Researcher: The target is a GNAT family N-acetyltransferase from Actinomycetes: MPDAPSVFADYQPEPHSRPDAAAPTLVEATAADVAGLAELQTSARGGLVTEWAARIGRAVGRERNAVVVARVGQELAGYATVAHLAEHPDDHAPAGYYLVGVTVAAGWRRRGIGTALTRWRMDWAWQHGPDVWCFVSAANPASIDMHLELGFTELRRGPQFQGITFSGQEGVLLRARRSA

The starting minibinder is: QFFVDPQEILFHLYLYPDEDQEKDEEKELVYEKILDDGGSVTVILRVVIKKGGFVTVKEIEEIEN

Predicted complex (target, then binder):
């Protein structure tokens, strides 16, 4: 369980336990969702809502991409993206489906929504190929542990993956293979 | 300590249009992340966008507000 700076504290689904709150509904986004997602992203990240709307709108329509939306009732609780990336020419991170960003609304954090969005993206990616990829900073052991619990394994460490550097530290390249 | 997840940085960068890359271009992308406690971090990404649409981050700067 993460400590105070983590977004994943205390929510762990169990096969036998009863749910204490309404479960989120996870549905692939459509163009109708873009404005609401842009407002959520701007609230979480700052910036300009019009620029976020343009970026999210491109992701929603993009081939070999998925944007998943989490709602509890009618309330937008979060969203996440998974996208196919080519092998990067500089760092040779492999071609494949990568986890690309997760945003959970401030009022919905620490209730397992981020984990649910990640599991949805893994299942989606496995409909299209055998692997799902991500990378995390070696300086973030809570994030590493969370991905290992989801079925990722560490393949290697390095200064850069898919063009992303880690501010003088190492990144950790992770892969989750679909069960045979 | 990093405030920003690499997967989040990738989202900021990957959705740039691929069609405009006739030559390499350096850019600075600035955004703000709101933390769970209500505080914020300004993130500055200094990037090269290469011909073909590949992005490489040259520098990440995080400024706690």
């Amino acid at each position: 369980m993460p400590d105070a700076p983590s977004v994943f504290a205390d929510y762990q689904p169990e096969p036998h336990s009863r749910p204490d709150a309404a479960a989120p509904t996870l549905v692939e986004a459509t163009a109708a969702d873009v404005a609401g997602l842009a407002e959520l992203q701007t609230s979480a990240r700052g910036g300009l809502v019009t620029e976020w709307a343009a970026r999210i709108g491109r992701a929603v329509g993009r081939e070999r991409n998925a944007v998943v939306v989490a709602r509890v009732g009618q309330e937008l609780a979060g969203y996440a993206t998974v996208a196919h990336l080519a092998e990067h020419p500089d760092d040779h991170a492999p071609a494949g489906y990568y986890l690309v960003g997760v945003t959970v609304a401030a009022g919905w954090r620490r209730r397992g929504i981020g984990t649910a969005l990640t599991r949805w993206r893994m299942d989606w990616a496995w409909q299209h190929g055998p692997d799902v990829w991500c990378f995390v900073s070696a300086a973030n052991p809570a994030s590493i542990d969370m991905h290992l619990e989801l079925g990722f394994t560490e393949l290697r460490r390095g200064p850069q993956f898919q063009g992303i550097t880690f501010s003088g530290q190492e990144g950790v390249l992770l892969r989750a293979r679909r069960s045979a | 300590q990093f405030f920003v997840d690499p997967q989040e940085i990738l989202f900021h960068l990957y959705l740039y249009p691929d069609e405009d890359q006739e030559k390499d271009e350096e850019k600075e992308l600035v955004y703000e992340k709101i933390l769970d406690d209500g505080g914020s971090v300004t993130v500055i990404l200094r990037v090269v966008i290469k011909k073909g649409g590949f992005v490489t981050v040259k520098e990440i700067e995080e400024i706690e507000n």

Modeller: Every structure and outcome here reflects a computed view of the interface rather than a laboratory measurement.

Researcher: What happens with alanine in place of the binder's Glu8 and proline in place of its Glu32?

Modeller: Predicted affinity decreases, so the starting design remains the running best. Glu8 forms a salt bridge with target Arg45, which Glu32 also grazes. Removing both acids may matter, as may putting proline in a strand, but the variant cannot be placed reliably.

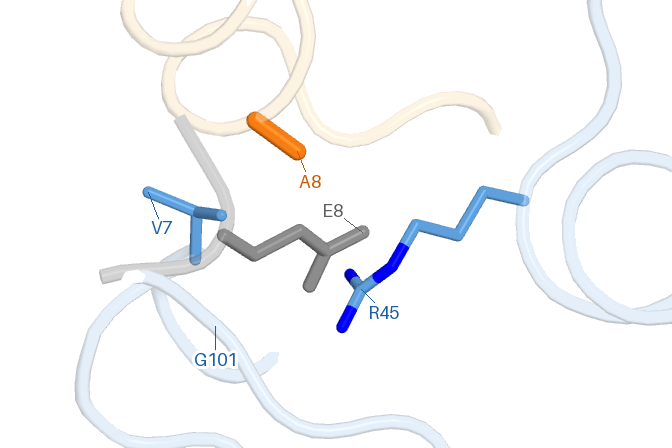
Alanine in place of Glu8, with the old side chain gray, the new one orange, and target Val7, Arg45 and Gly101 blue. Each close-up shows one of several predicted models, with close polar atoms joined by dashes; the text follows the consensus of the predictions, so the two can differ.

Researcher: And valine in place of Phe2, glycine in place of Ile9 and arginine in place of Lys33?

Modeller: That comes out behind in the prediction, with no dependable binding position. Originally Phe2 rests against target Ser167 and Ile9 against target Ile164. Glycine may sacrifice packing and loosen the helix, while arginine keeps a positive charge near target Arg45.

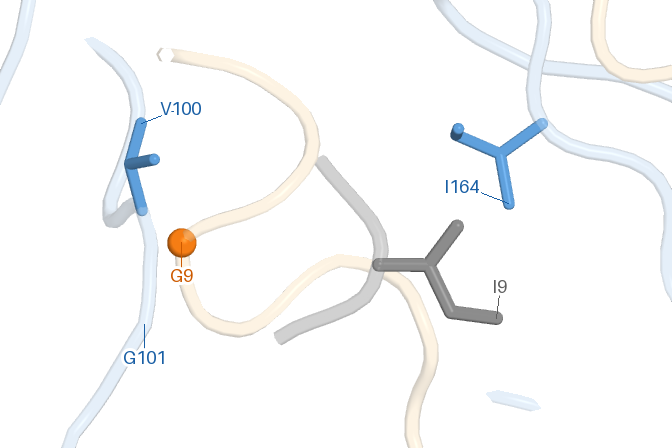
Glycine in place of Ile9, overlaid on the earlier pose beside target Val100, Gly101 and Ile164.

Researcher: What about isoleucine in place of Pro6, arginine in place of Gln7 and aspartate in place of Glu8?

Modeller: A predicted loss, with the new contacts uncertain. Pro6 nestles against target Phe135, Val136 and Phe166, where isoleucine may fit poorly. Arginine adds charge where Gln7 only skims the target, and the shorter aspartate may miss target Arg45.

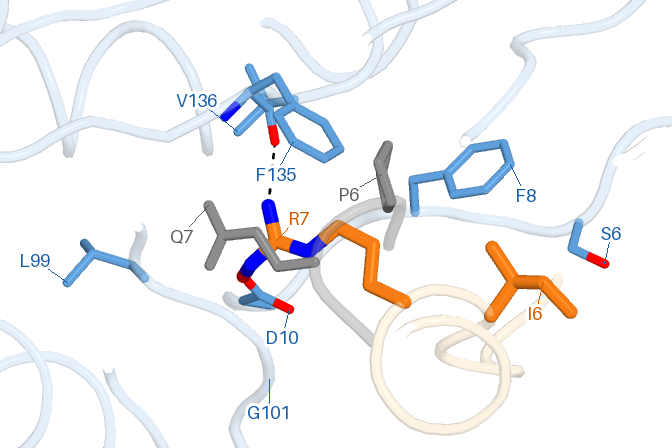
Arginine in place of Gln7 and isoleucine in place of Pro6, with target Leu99, Gly101, Phe135 and Val136.

Researcher: Tryptophan in place of Pro6 and lysine in place of Thr56?

Modeller: The pair is computed to be unfavorable, and its placement is unresolved. Tryptophan may overcrowd proline's hydrophobic site, while lysine replaces a hydroxyl that hydrogen-bonds to target Asp90.

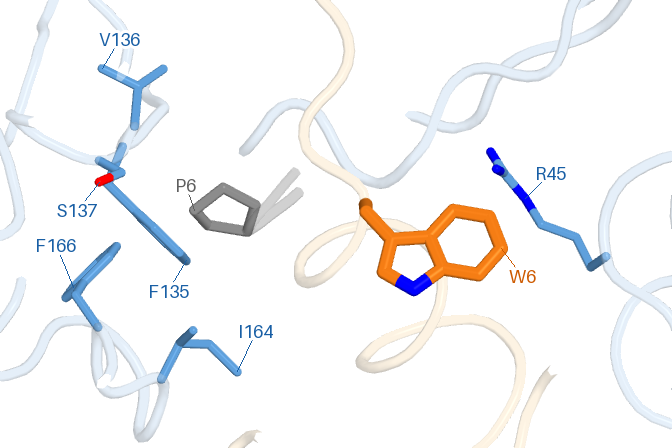
Tryptophan in place of Pro6, overlaid on the earlier pose beside target Phe135, Val136 and Phe166.

Researcher: How about glutamine in place of Tyr14 and isoleucine in place of Phe54?

Modeller: Predicted affinity is about level, so neither is kept. Tyr14 hydrogen-bonds to target Arg62 and lies against target Ala83 and Leu85, whereas glutamine only brushes that patch. Ile54 retains target His88 and Pro89 but loses Ala86. The thinner contacts don't explain the unchanged outcome.

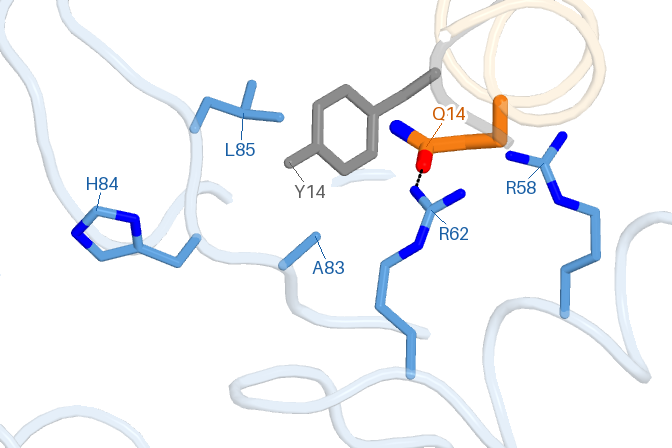
Glutamine in place of Tyr14, with target Arg62, Ala83 and Leu85.

Researcher: Valine in place of Asp5 and serine in place of Glu8?

Modeller: This is expected to be a much weaker binder, and no trustworthy arrangement emerges. Asp5 has no steady partner, so losing Glu8's salt bridge to target Arg45 is the more visible suspect, though aspartate can also stabilize the start of a helix.

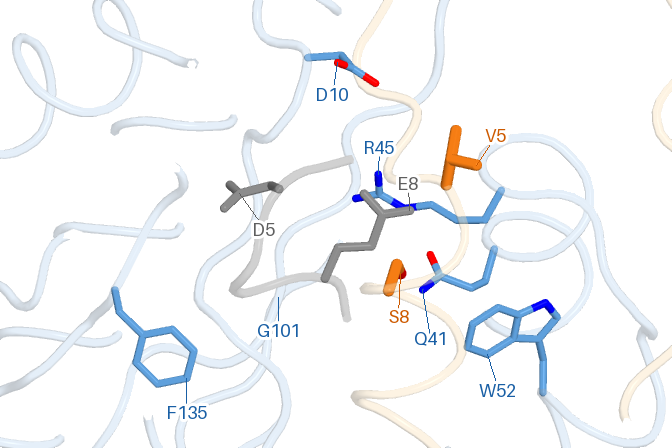
Serine in place of Glu8 and valine in place of Asp5, with target Asp10, Arg45 and Trp52.

Researcher: Leucine in place of Phe11, together with glutamine in place of Tyr14?

Modeller: The prediction hardly moves, and the starting design stays. Leucine preserves Phe11's packing against target Trp52 and Val100, though not Thr81, suggesting a smaller hydrophobic side chain can serve. Gln14 again makes only glancing contacts.

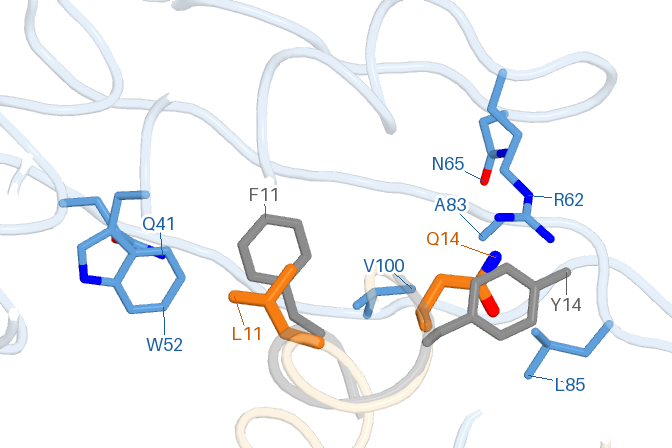
Glutamine in place of Tyr14 and leucine in place of Phe11, with target Trp52, Arg62, Leu85 and Val100.

Researcher: What about glutamate in place of Gln7, isoleucine in place of His12 and tyrosine in place of Lys33?

Modeller: A large predicted gain makes this the running best. Where glutamine only skims the surface, Glu7 settles against target Leu99, Val100 and Gly101, hydrogen-bonds to that glycine's backbone and forms a salt bridge with target Arg121. Tyr33 lies against target Arg45, replacing a like-charge encounter. Ile12 gives up histidine's contacts with target Trp52 and Arg55. Better charge matching probably helps, but no substitution is isolated.

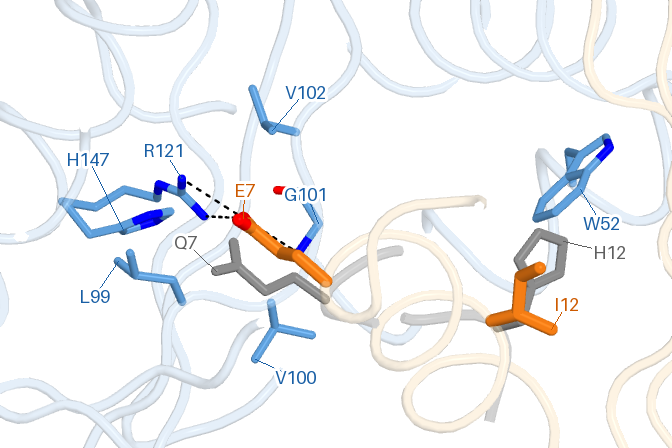
Glutamate in place of Gln7 and isoleucine in place of His12, with target Trp52, Gly101 and Arg121.

Researcher: From there, glutamine in place of Glu8 and methionine in place of Leu10?

Modeller: Predicted affinity decreases. Gln8 trades the salt bridge with target Arg45 for a hydrogen bond to the backbone of target Ala9. Met10 keeps target Val100 and Phe135 but loses Leu85 and Ile164. Glu7's hydrogen bonds to target Gly101 also disappear, suggesting the disturbance spreads.

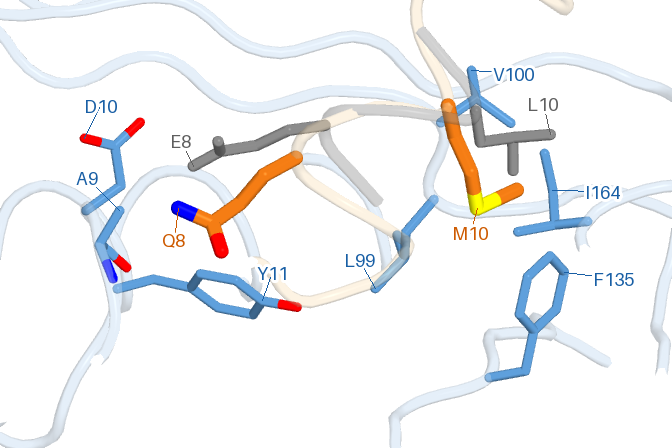
Methionine in place of Leu10 and glutamine in place of Glu8, with target Ala9, Val100 and Phe135.

Researcher: Valine in place of Glu7, proline in place of Glu19 and arginine in place of Tyr33?

Modeller: This step comes out behind in the prediction. The binder shifts, and Val7, unable to pair with target Arg121, meets target Phe135 and Phe166 instead. Arg33 loses tyrosine's contact with target Arg45, perhaps through repulsion. Position 19 grazes target Arg58 either way.

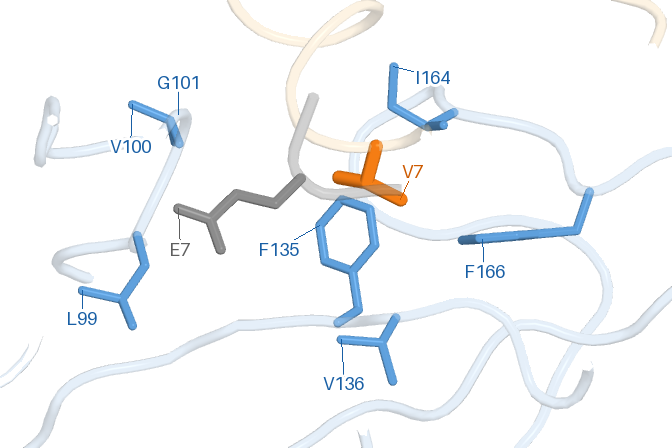
Valine in place of Glu7, with target Gly101, Phe135 and Phe166.

Researcher: Lysine in place of Glu7, threonine in place of Leu10 and glycine in place of Tyr14?

Modeller: That is computed to be strongly unfavorable, without a credible bound position. Lysine reverses the charge facing target Arg121, while the smaller residues probably strip packing from target Leu85 and Val100.

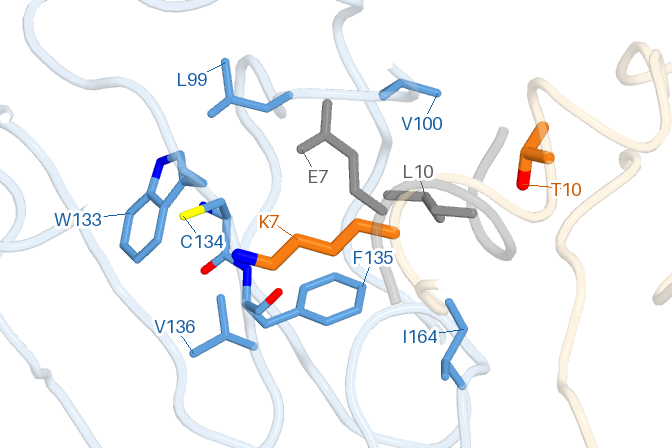
Lysine in place of Glu7 and threonine in place of Leu10, overlaid on the earlier pose beside target Leu99, Val100 and Phe135.

Researcher: Tryptophan in place of Leu13 and isoleucine in place of Phe54?

Modeller: The variant is expected to be a weaker binder. Trp13 loses leucine's contact with target Ile164, and Ile54 keeps target Pro89 but not Ala86. Since Ile54 appears in an earlier neutral step, the bulky tryptophan seems the likelier cause.

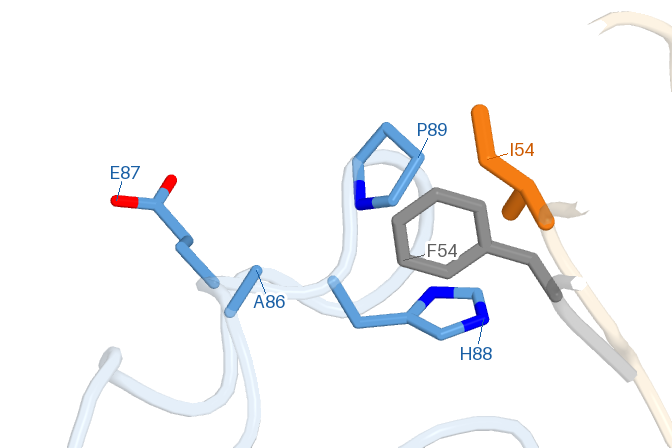
Isoleucine in place of Phe54, with target Ala86, His88 and Pro89.

Researcher: And leucine in place of Ile34 with tyrosine in place of Phe54?

Modeller: The prediction is essentially tied, leaving the running best unchanged. Leu34 loses a backbone hydrogen bond to target Ala44. Tyr54 exchanges target Ala86 for His88 while keeping Pro89, so this target loop seems to accept either ring.

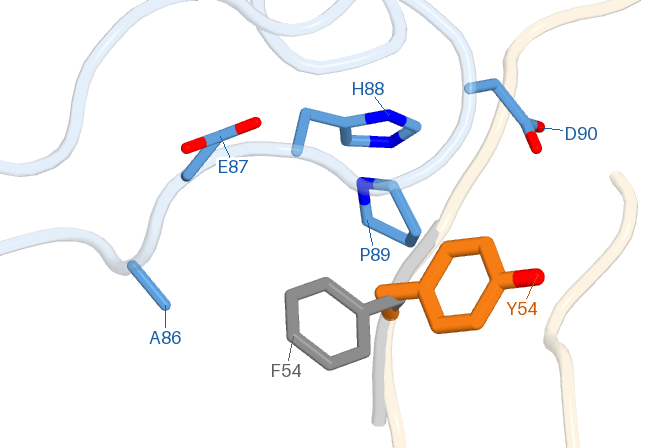
Tyrosine in place of Phe54, with target Ala86, His88 and Pro89.

Researcher: Valine in place of Glu8 and isoleucine in place of Glu32?

Modeller: Predicted affinity decreases sharply. Val8 touches target Arg45 but cannot form glutamate's salt bridge, and Ile32 loses the backbone hydrogen bond to that same arginine. Hydrophobic contact appears a poor replacement for these polar links.

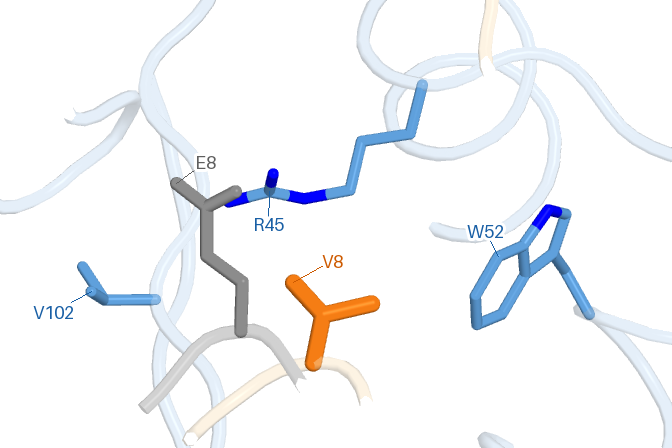
Valine in place of Glu8, with target Arg45, Trp52 and Val102.

Researcher: Phenylalanine in place of Val4 and isoleucine in place of Val55?

Modeller: The pair comes out ahead in the prediction and joins the running best. Val4 has no steady contact, whereas Phe4 reaches target Ile164 and Phe166, plausibly burying more hydrophobic surface. Position 55 keeps its backbone hydrogen bond to target His88. The two contributions cannot be separated.

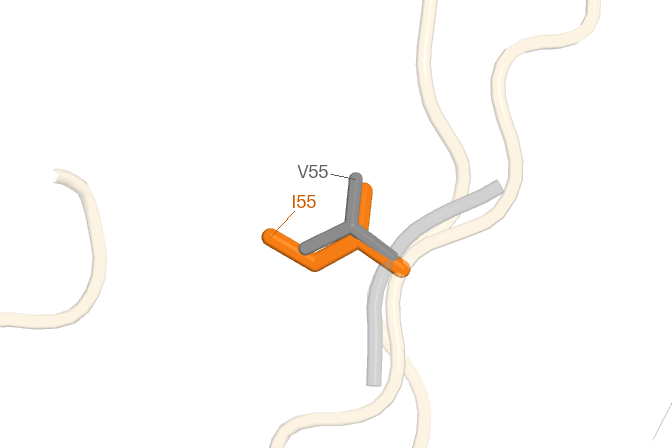
Isoleucine in place of the binder's Val55.

Researcher: Glutamine in place of Tyr14 and asparagine in place of Ile34?

Modeller: A large predicted loss. Gln14 keeps a backbone hydrogen bond to target Arg62 but loses tyrosine's packing and its hydrogen bond to target Asn65. Asn34 leaves target Ala44 for the backbone of target Ser43. Gln14 is tolerated in earlier steps, so Asn34 may be responsible, or Tyr14 may matter more now.

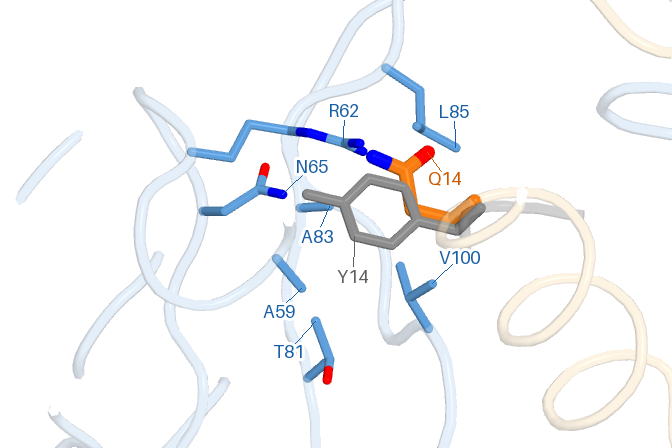
Glutamine in place of Tyr14, with target Arg62, Asn65, Leu85 and Val100.

Researcher: Serine in place of Pro17 and serine in place of Gly39?

Modeller: This is computed to be favorable, and both are kept. Pro17 only brushes the target, while Ser17 makes a backbone hydrogen bond to target Arg62, perhaps because the loop is freer. Position 39 has no steady contact before or after, though it could influence the fold.

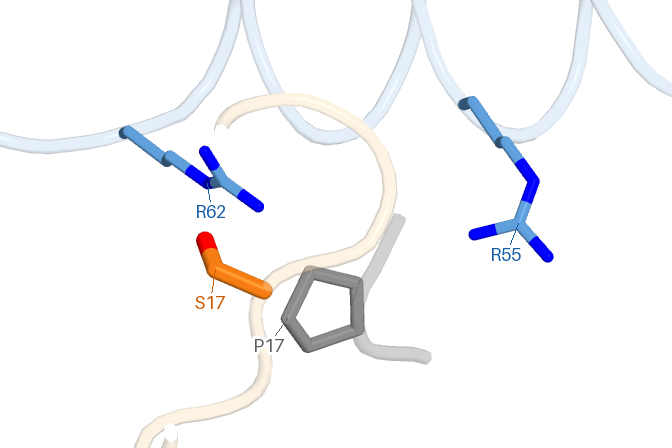
Serine in place of Pro17, with target Arg55 and Arg62.

Researcher: Which design is best overall?

Modeller: The one carrying Phe4, Glu7, Ile12, Ser17, Tyr33, Ser39 and Ile55, expected to be a much stronger binder than the start: QFFFDPEEILFILYLYSDEDQEKDEEKELVYEYILDDGSSVTVILRVVIKKGGFITVKEIEEIEN

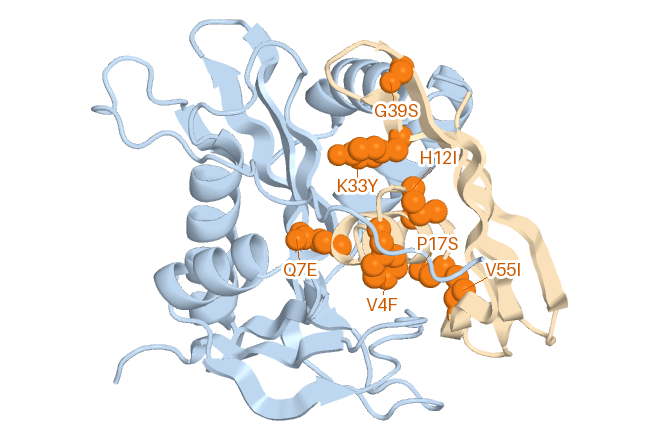
The whole final complex, with the target pale blue, the binder pale orange and side chains differing from the start as orange spheres.

Researcher: What does this target want from a binder?

Modeller: The predictions favor a helix with glutamates at binder positions 7 and 8, facing target Arg121 and Arg45 respectively. Around them, they favor hydrophobic side chains: Phe4, Pro6, Ile9 and Leu13 across the target's Phe135, Ile164 and Phe166 patch, and Leu10, Phe11 and Tyr14 around target Val100. Backbone hydrogen bonds from binder positions 17, 32 and 34 to target Arg62, Arg45 and Ala44 extend the interface, while positions 11 and 54 seem to allow some variation.

Because the substitutions come in groups, individual preferences remain inferences. Still, the predictions argue against removing either helix glutamate, enlarging Pro6 or Leu13, putting glycine in the helix, or placing a positive charge at binder position 33, beside target Arg45.